# Fitting an antibody to a nucleotidyltransferase domain

Let's begin with the surface our binder covers: a patch of strands and loops with a cluster of aspartates, bordered by helices that offer leucine and histidine side chains. It belongs to a polymerase beta nucleotidyltransferase domain-containing protein from Burkholderiales.

Here is the target: MSQPKDFGLSQRALDALRALFATCGPVRRAIVYGSRAKGNFREGSDIDIALDAPDLPFDALLRLSTQIDDLMLPWQVDLAVVSQIDNPDLLAHIDRVGKVLWKRPAAENSDHAR

And here is our starting antibody Fv: VH: QVQLQESGAELVRPGASVKLSCKASGYTSTSFRINWVKQRPGQGLEWIGNIFPGNGGTNYNQKFKDKATLTVDKSSNTAYIQLSSPTSEDSAVYYCTRKQFSIYYWGQGTTLTVSA VL: DIQLTQSPALMSASPGEKVTMTCSASSSVSTIYWYQQKPRSSPKPWIYLTSILASGVPARFSGSGSGTSYSLTISSMEAEDAATYYCQQNDDGRITFGGGTKLELK

Numbering runs sequentially along each chain, with no antibody scheme. I call binder residues heavy or light, and all others belong to the target. Every structure and binding outcome here is computed rather than measured.

The starting design is our first lead. Its heavy K99 forms salt bridges with D46 and D48, while the same loop, CDR-H3, hydrogen-bonds to D78.

## Heavy F32R and light I52W

Heavy F32, in CDR-H1, rests against D78, and light I52, in CDR-L2, lies on the helical residues D89, L90 and H93. With arginine and tryptophan in their places, predicted binding is far weaker than for the current lead.

No reliable pose emerges, so we have no contacts to explain the loss. We keep the starting design.

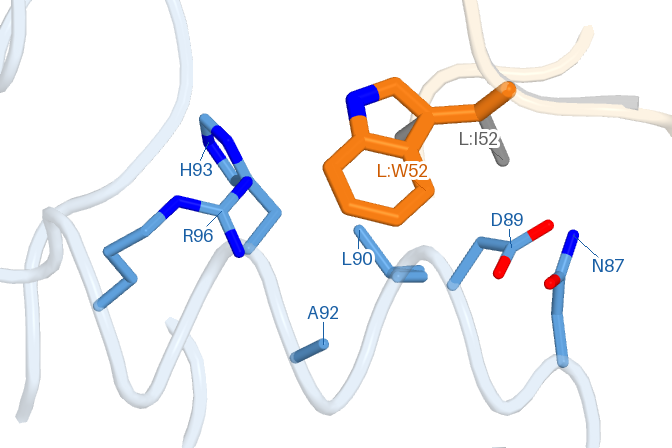
Light I52W near target D89, L90 and H93, with the old side chain gray, the new one orange and target residues blue. These views use one predicted model apiece and draw its polar contacts as dashes; some don't hold up in repeat predictions, and the text doesn't count them.

## Heavy S102W and light D92T

Heavy S102, in CDR-H3, hydrogen-bonds to Y33 and D48, and through its backbone to D78. Light D92, in CDR-L3, touches G44. The computed verdict on this mutant is sharply reduced binding.

Again the pose is uncertain. Tryptophan may be too bulky for serine's polar niche, but either mutation could be responsible.

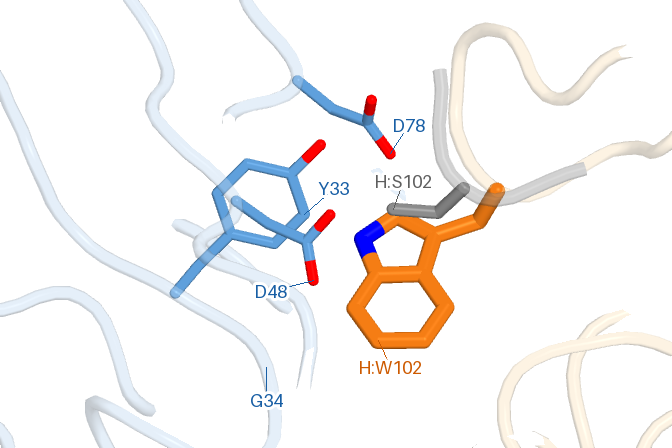
Heavy S102W beside target Y33, D48 and D78.

## Light L49R

Light L49, in CDR-L2, leans on the ring of Y33. Evaluated with arginine here, the binder is predicted to bind more weakly than the current lead.

The arginine does find a salt bridge with D48. But the pose shifts, light I52 leaves D89 and H93, and light L53 loses its backbone hydrogen bond to N87. The new charge pair apparently costs more than it returns.

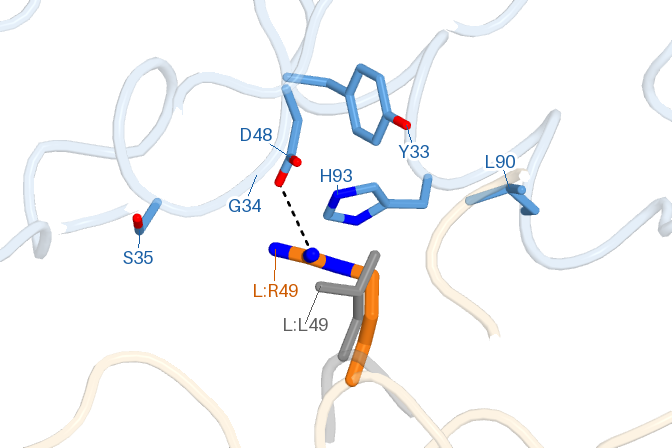
Light L49R with target Y33, D48, L90 and H93.

## Light S30I

Over in CDR-L1, light S30 makes a backbone hydrogen bond to N40. The binding call for isoleucine is a predicted loss.

Isoleucine nestles against S35, K38, N40 and F41, but the hydrogen bond disappears, as does the contact between light D92 and G44. Extra hydrocarbon on this largely polar patch seems a poor trade, and our lead stays put.

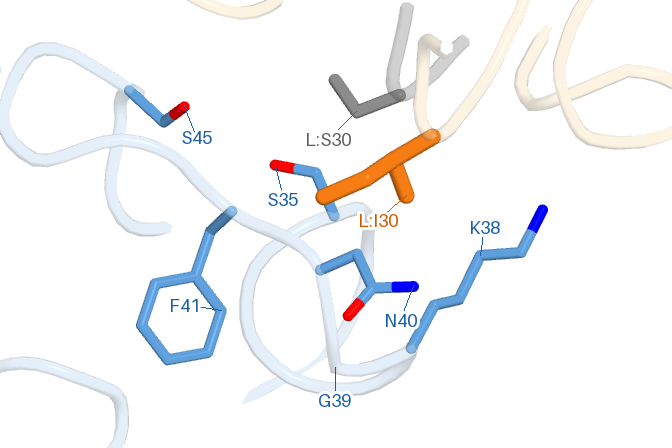
Light S30I among target S35, K38, N40 and F41.

## Heavy F101I and light D91Y

Heavy F101, in CDR-H3, covers the strand residues L79 and A80 and bonds to D78 through its backbone. Light D91, in CDR-L3, lies against R42 in a salt bridge. With both mutations in place, modelled binding is stronger than for the current lead, so we carry them forward.

Isoleucine keeps the D78 bond and the A80 contact. Tyrosine gives up the salt bridge but stays against R42, and aromatic rings often suit arginine. Elsewhere, heavy Y27 reaches L62, heavy S31 bonds to D69 and light D92 swaps packing for a hydrogen bond at G44, although heavy R33 stops leaning on Q76. The gain may come from this broader fit, and neither mutation can claim it alone.

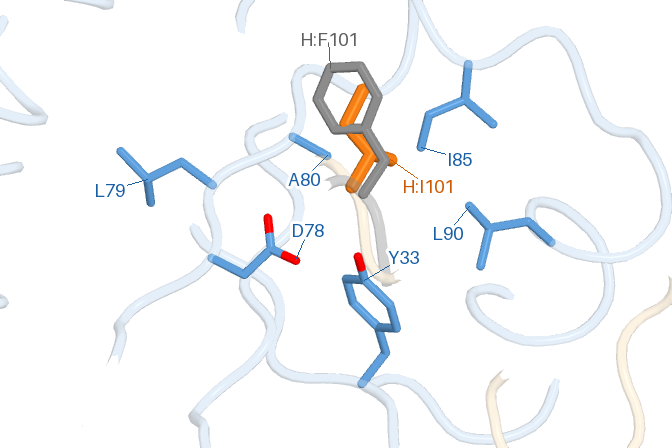
Heavy F101I next to target D78, L79 and A80.

## Heavy S102R and light Y48L

Heavy S102 now bonds to Y33 and, by its backbone, to D78. Light Y48, a framework residue, hydrogen-bonds to N87. The verdict on this pair is greatly reduced predicted binding.

Arginine forms a salt bridge with D48 and presses on Y33, but serine's hydrogen bonds are gone, and leucine hardly reaches N87. Those losses probably outweigh the added attraction.

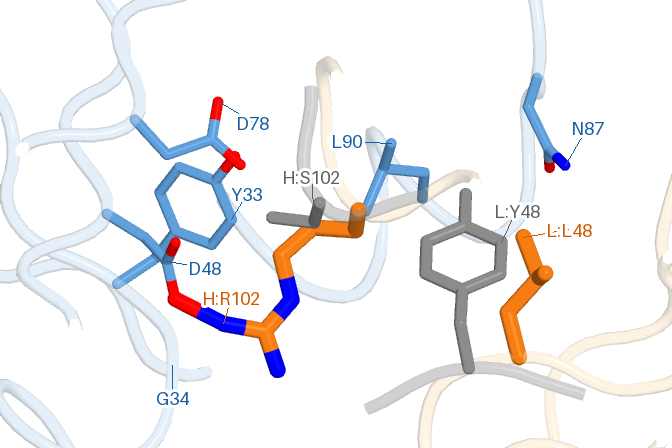
Heavy S102R and light Y48L with target Y33, D48, D78 and N87.

## Heavy I101P and light L49R

Heavy I101 touches A80 and holds D78 through its backbone, while light L49 now only grazes Y33, L90 and H93. On evaluation, this mutant is expected to bind far more weakly than the current lead.

There is no trustworthy pose to inspect. Proline lacks a backbone NH, which could break the D78 bond, and the arginine has already fared poorly alone.

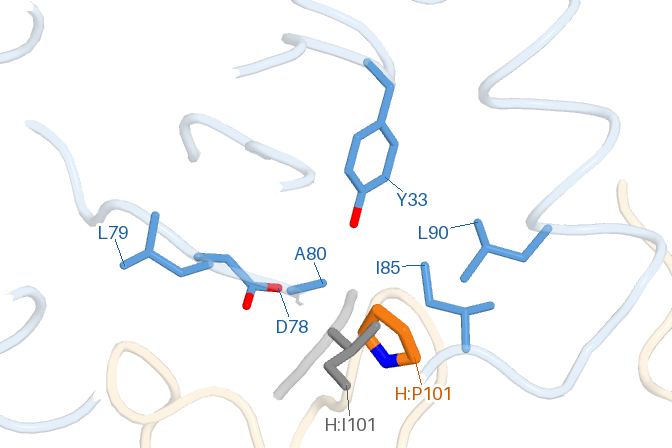
Heavy I101P near target D78, L79 and A80.

## Heavy S31N and heavy I101D

Heavy S31, in CDR-H1, makes a backbone hydrogen bond to D69, and heavy I101 still contacts D78 and A80. The modelled binding call for these mutations is a loss.

Asparagine finds no lasting partner, and aspartate stays by A80 without the D78 bond. A carboxylate is plausibly unwelcome on a nonpolar spot beside an acidic cluster, though both changes may contribute.

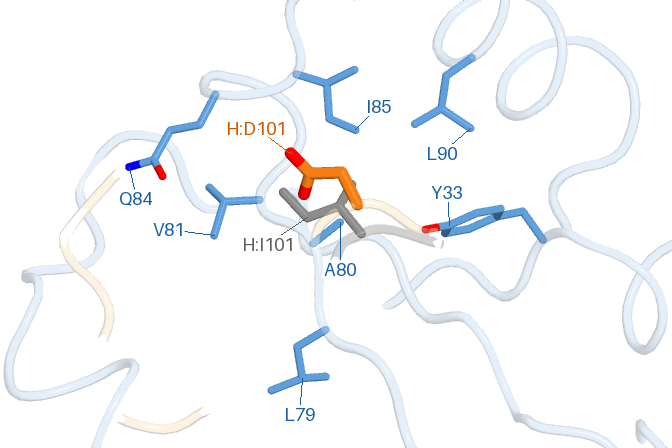
Heavy I101D with target Y33, L79 and A80.

## Light L49T

Back to light L49, which just brushes Y33, L90 and H93. With threonine in place, computed binding is much weaker than for the current lead.

The complex has no dependable pose, and such faint contacts don't explain so large a drop. Perhaps leucine supports the local shape in a way that a shorter, more polar residue cannot.

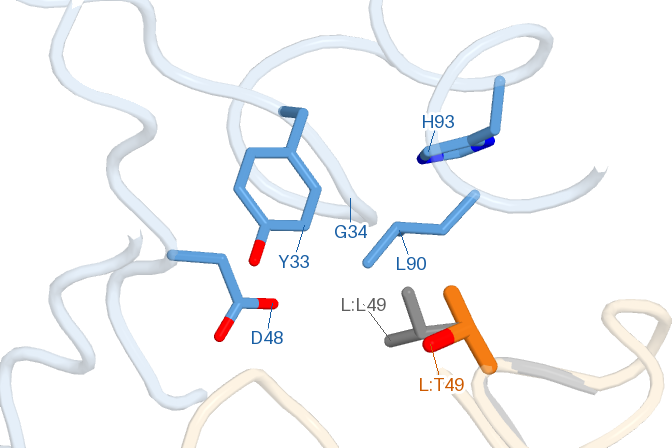
Light L49T facing target Y33, L90 and H93.

## Heavy S102Q

Heavy S102 bonds to Y33 and D78, but in the current lead it lacks its original bond to D48. The predicted verdict on glutamine is improved binding, and this mutant becomes our lead.

Glutamine hydrogen-bonds to both Y33 and D48 and lies against the Y33 ring, while light L49 settles onto H93. A neutral amide seems to supply the needed reach without tryptophan's bulk or arginine's extra length.

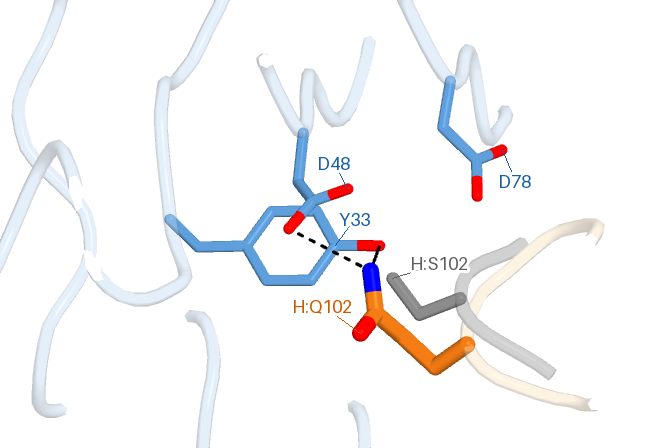
Heavy S102Q alongside target Y33, D48 and D78.

## Light L49S and light N90K

Light L49 now rests on H93, and light N90, in CDR-L3, skims D46. Evaluated with serine and lysine, the binder has far weaker predicted binding than the current lead.

Lysine forms salt bridges with D46 and D78, but in a different pose, and serine makes no persistent contact. Given the threonine result, losing leucine may be enough to account for this.

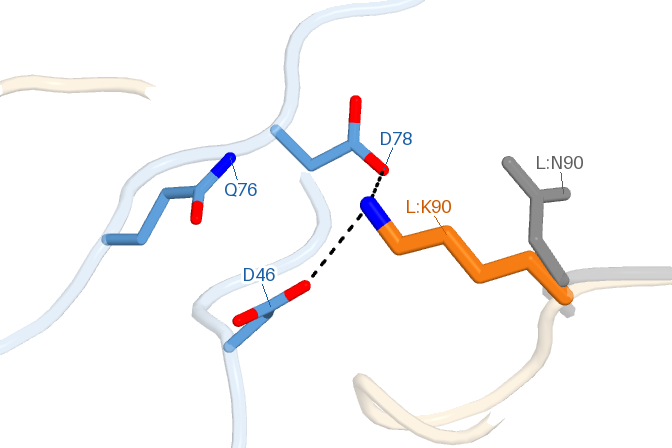
Light N90K near target D46, Q76 and D78, with the old binder laid onto the new pose.

## Heavy F52H and light L49M

Heavy F52, in CDR-H2, sits against the loop residues W75 and Q76, and light L49 against H93. The computed binding call here is a loss.

Methionine keeps H93 and adds Y33, but histidine leaves the loop and merely grazes D69. Hydrogen bonds also vanish from heavy Y27 to S65, and from heavy S29 and heavy T30 to D69. I suspect the missing phenyl ring, though this pair doesn't isolate it.

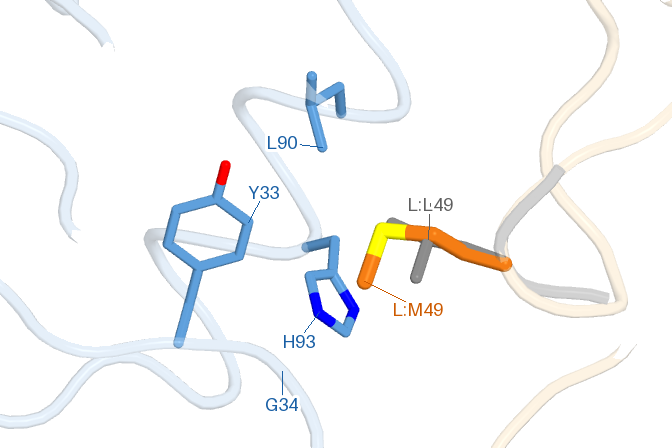
Light L49M beside target Y33, L90 and H93.

## Light S27D and light S28R

Both serines sit in CDR-L1, in glancing contact with R42. With aspartate and arginine in place, expected binding is weaker than for the current lead.

Neither new residue engages the target steadily, and light Y91 loses its packing against N40. Putting an acid near R42 evidently doesn't guarantee a salt bridge, and the harm may be indirect.

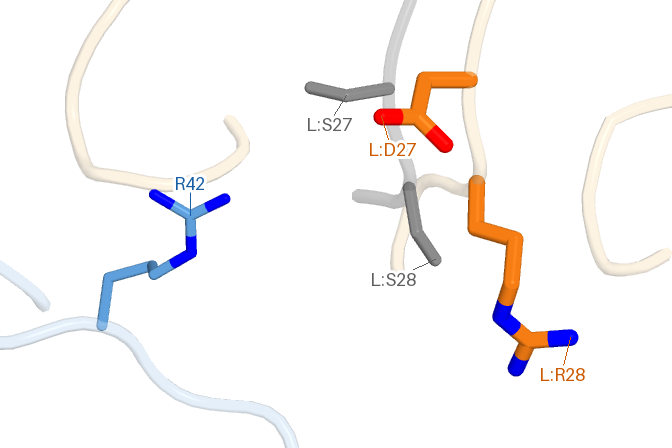
Light S27D and light S28R with target R42.

## Heavy S31R and light L53Y

Heavy S31 now bonds to D69 through both backbone and side chain. Light L53, in CDR-L2, makes a backbone bond to N87. The modelled verdict on this mutant is reduced binding.

Tyrosine preserves the N87 bond, and arginine lies along D69, bonding to its backbone. But hydrogen bonds are lost from heavy Y27 to S65, heavy Q102 to Y33 and light Y91 to N40, suggesting a disturbance that spreads across the interface.

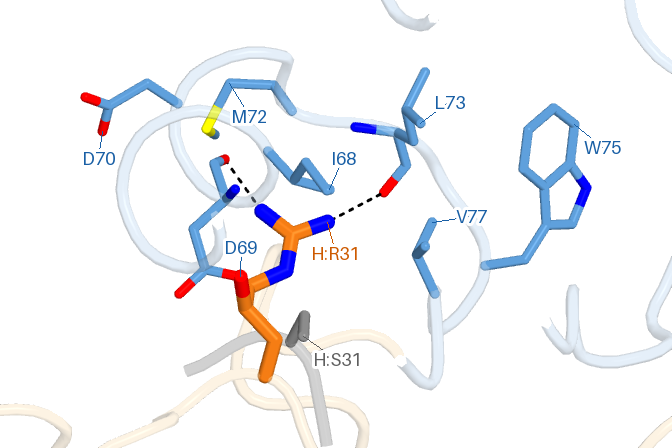
Heavy S31R near target I68, D69 and M72.

## Heavy F32Y and heavy N55W

Heavy F32 lies over Q76 and D78, while heavy N55, in CDR-H2, scarcely meets M72. Evaluated with both mutations, the binder is predicted to bind more strongly than the current lead, and we keep them.

Tyrosine retains the ring contacts and adds hydrogen bonds to D78 and the L79 backbone. Tryptophan covers M72, bonds to the L73 backbone and uses its own backbone to reach D69. Heavy S31 also packs against D69, although CDR-H1 gives up some hydrogen bonds there. Both rings plausibly help by combining packing with polar contacts, but we can't divide the credit.

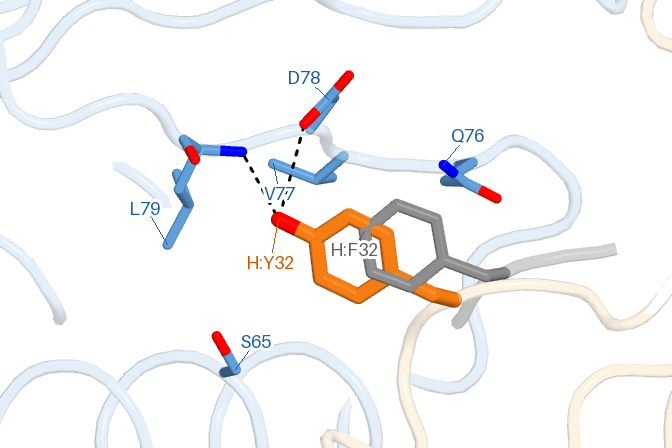
Heavy F32Y with target Q76, D78 and L79.

## What this target wants

That last mutant is our overall best, with far stronger predicted binding than the start. It carries heavy F32Y, heavy N55W, heavy F101I, heavy S102Q and light D91Y.

Here is its sequence: VH: QVQLQESGAELVRPGASVKLSCKASGYTSTSYRINWVKQRPGQGLEWIGNIFPGWGGTNYNQKFKDKATLTVDKSSNTAYIQLSSPTSEDSAVYYCTRKQIQIYYWGQGTTLTVSA VL: DIQLTQSPALMSASPGEKVTMTCSASSSVSTIYWYQQKPRSSPKPWIYLTSILASGVPARFSGSGSGTSYSLTISSMEAEDAATYYCQQNYDGRITFGGGTKLELK

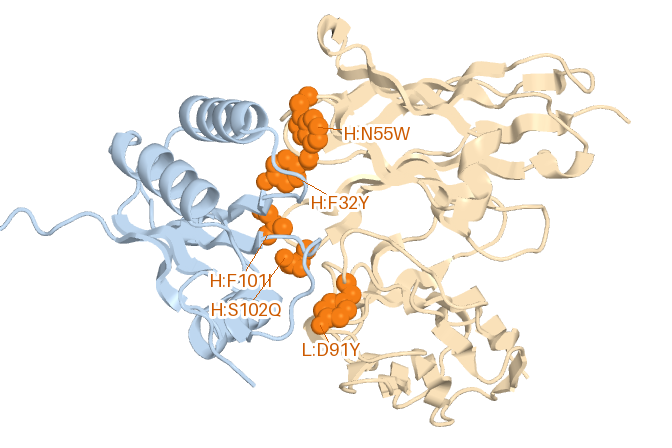
The whole final complex, with the target pale blue, the binder pale orange and side chains that differ from the start as orange spheres.

At the acidic centre, the predictions favor a design with heavy K99 paired to D46 and D48, and heavy R33 to D46. Beside them, they favor nonpolar isoleucine at heavy 101, with its backbone bond to D78 intact, and a neutral amide at heavy 102, the only gain traced to a single mutation.

Around that centre, they favor aromatic residues: heavy Y27 on the helix bearing L62, heavy Y32 at D78, heavy F52 at W75, heavy W55 at M72, light Y48 at N87 and light Y91 at R42. Against the helix running from D89 to H93, they favor keeping the aliphatic light L49 and light I52.

And what should we avoid? Every mutant that replaces light L49 or introduces a charged side chain has weaker predicted binding, even when a salt bridge forms, though most carry a second mutation. Acidic as this surface is, the predictions favor keeping the central charge pairs and building around them with neutral side chains that both pack and hydrogen-bond.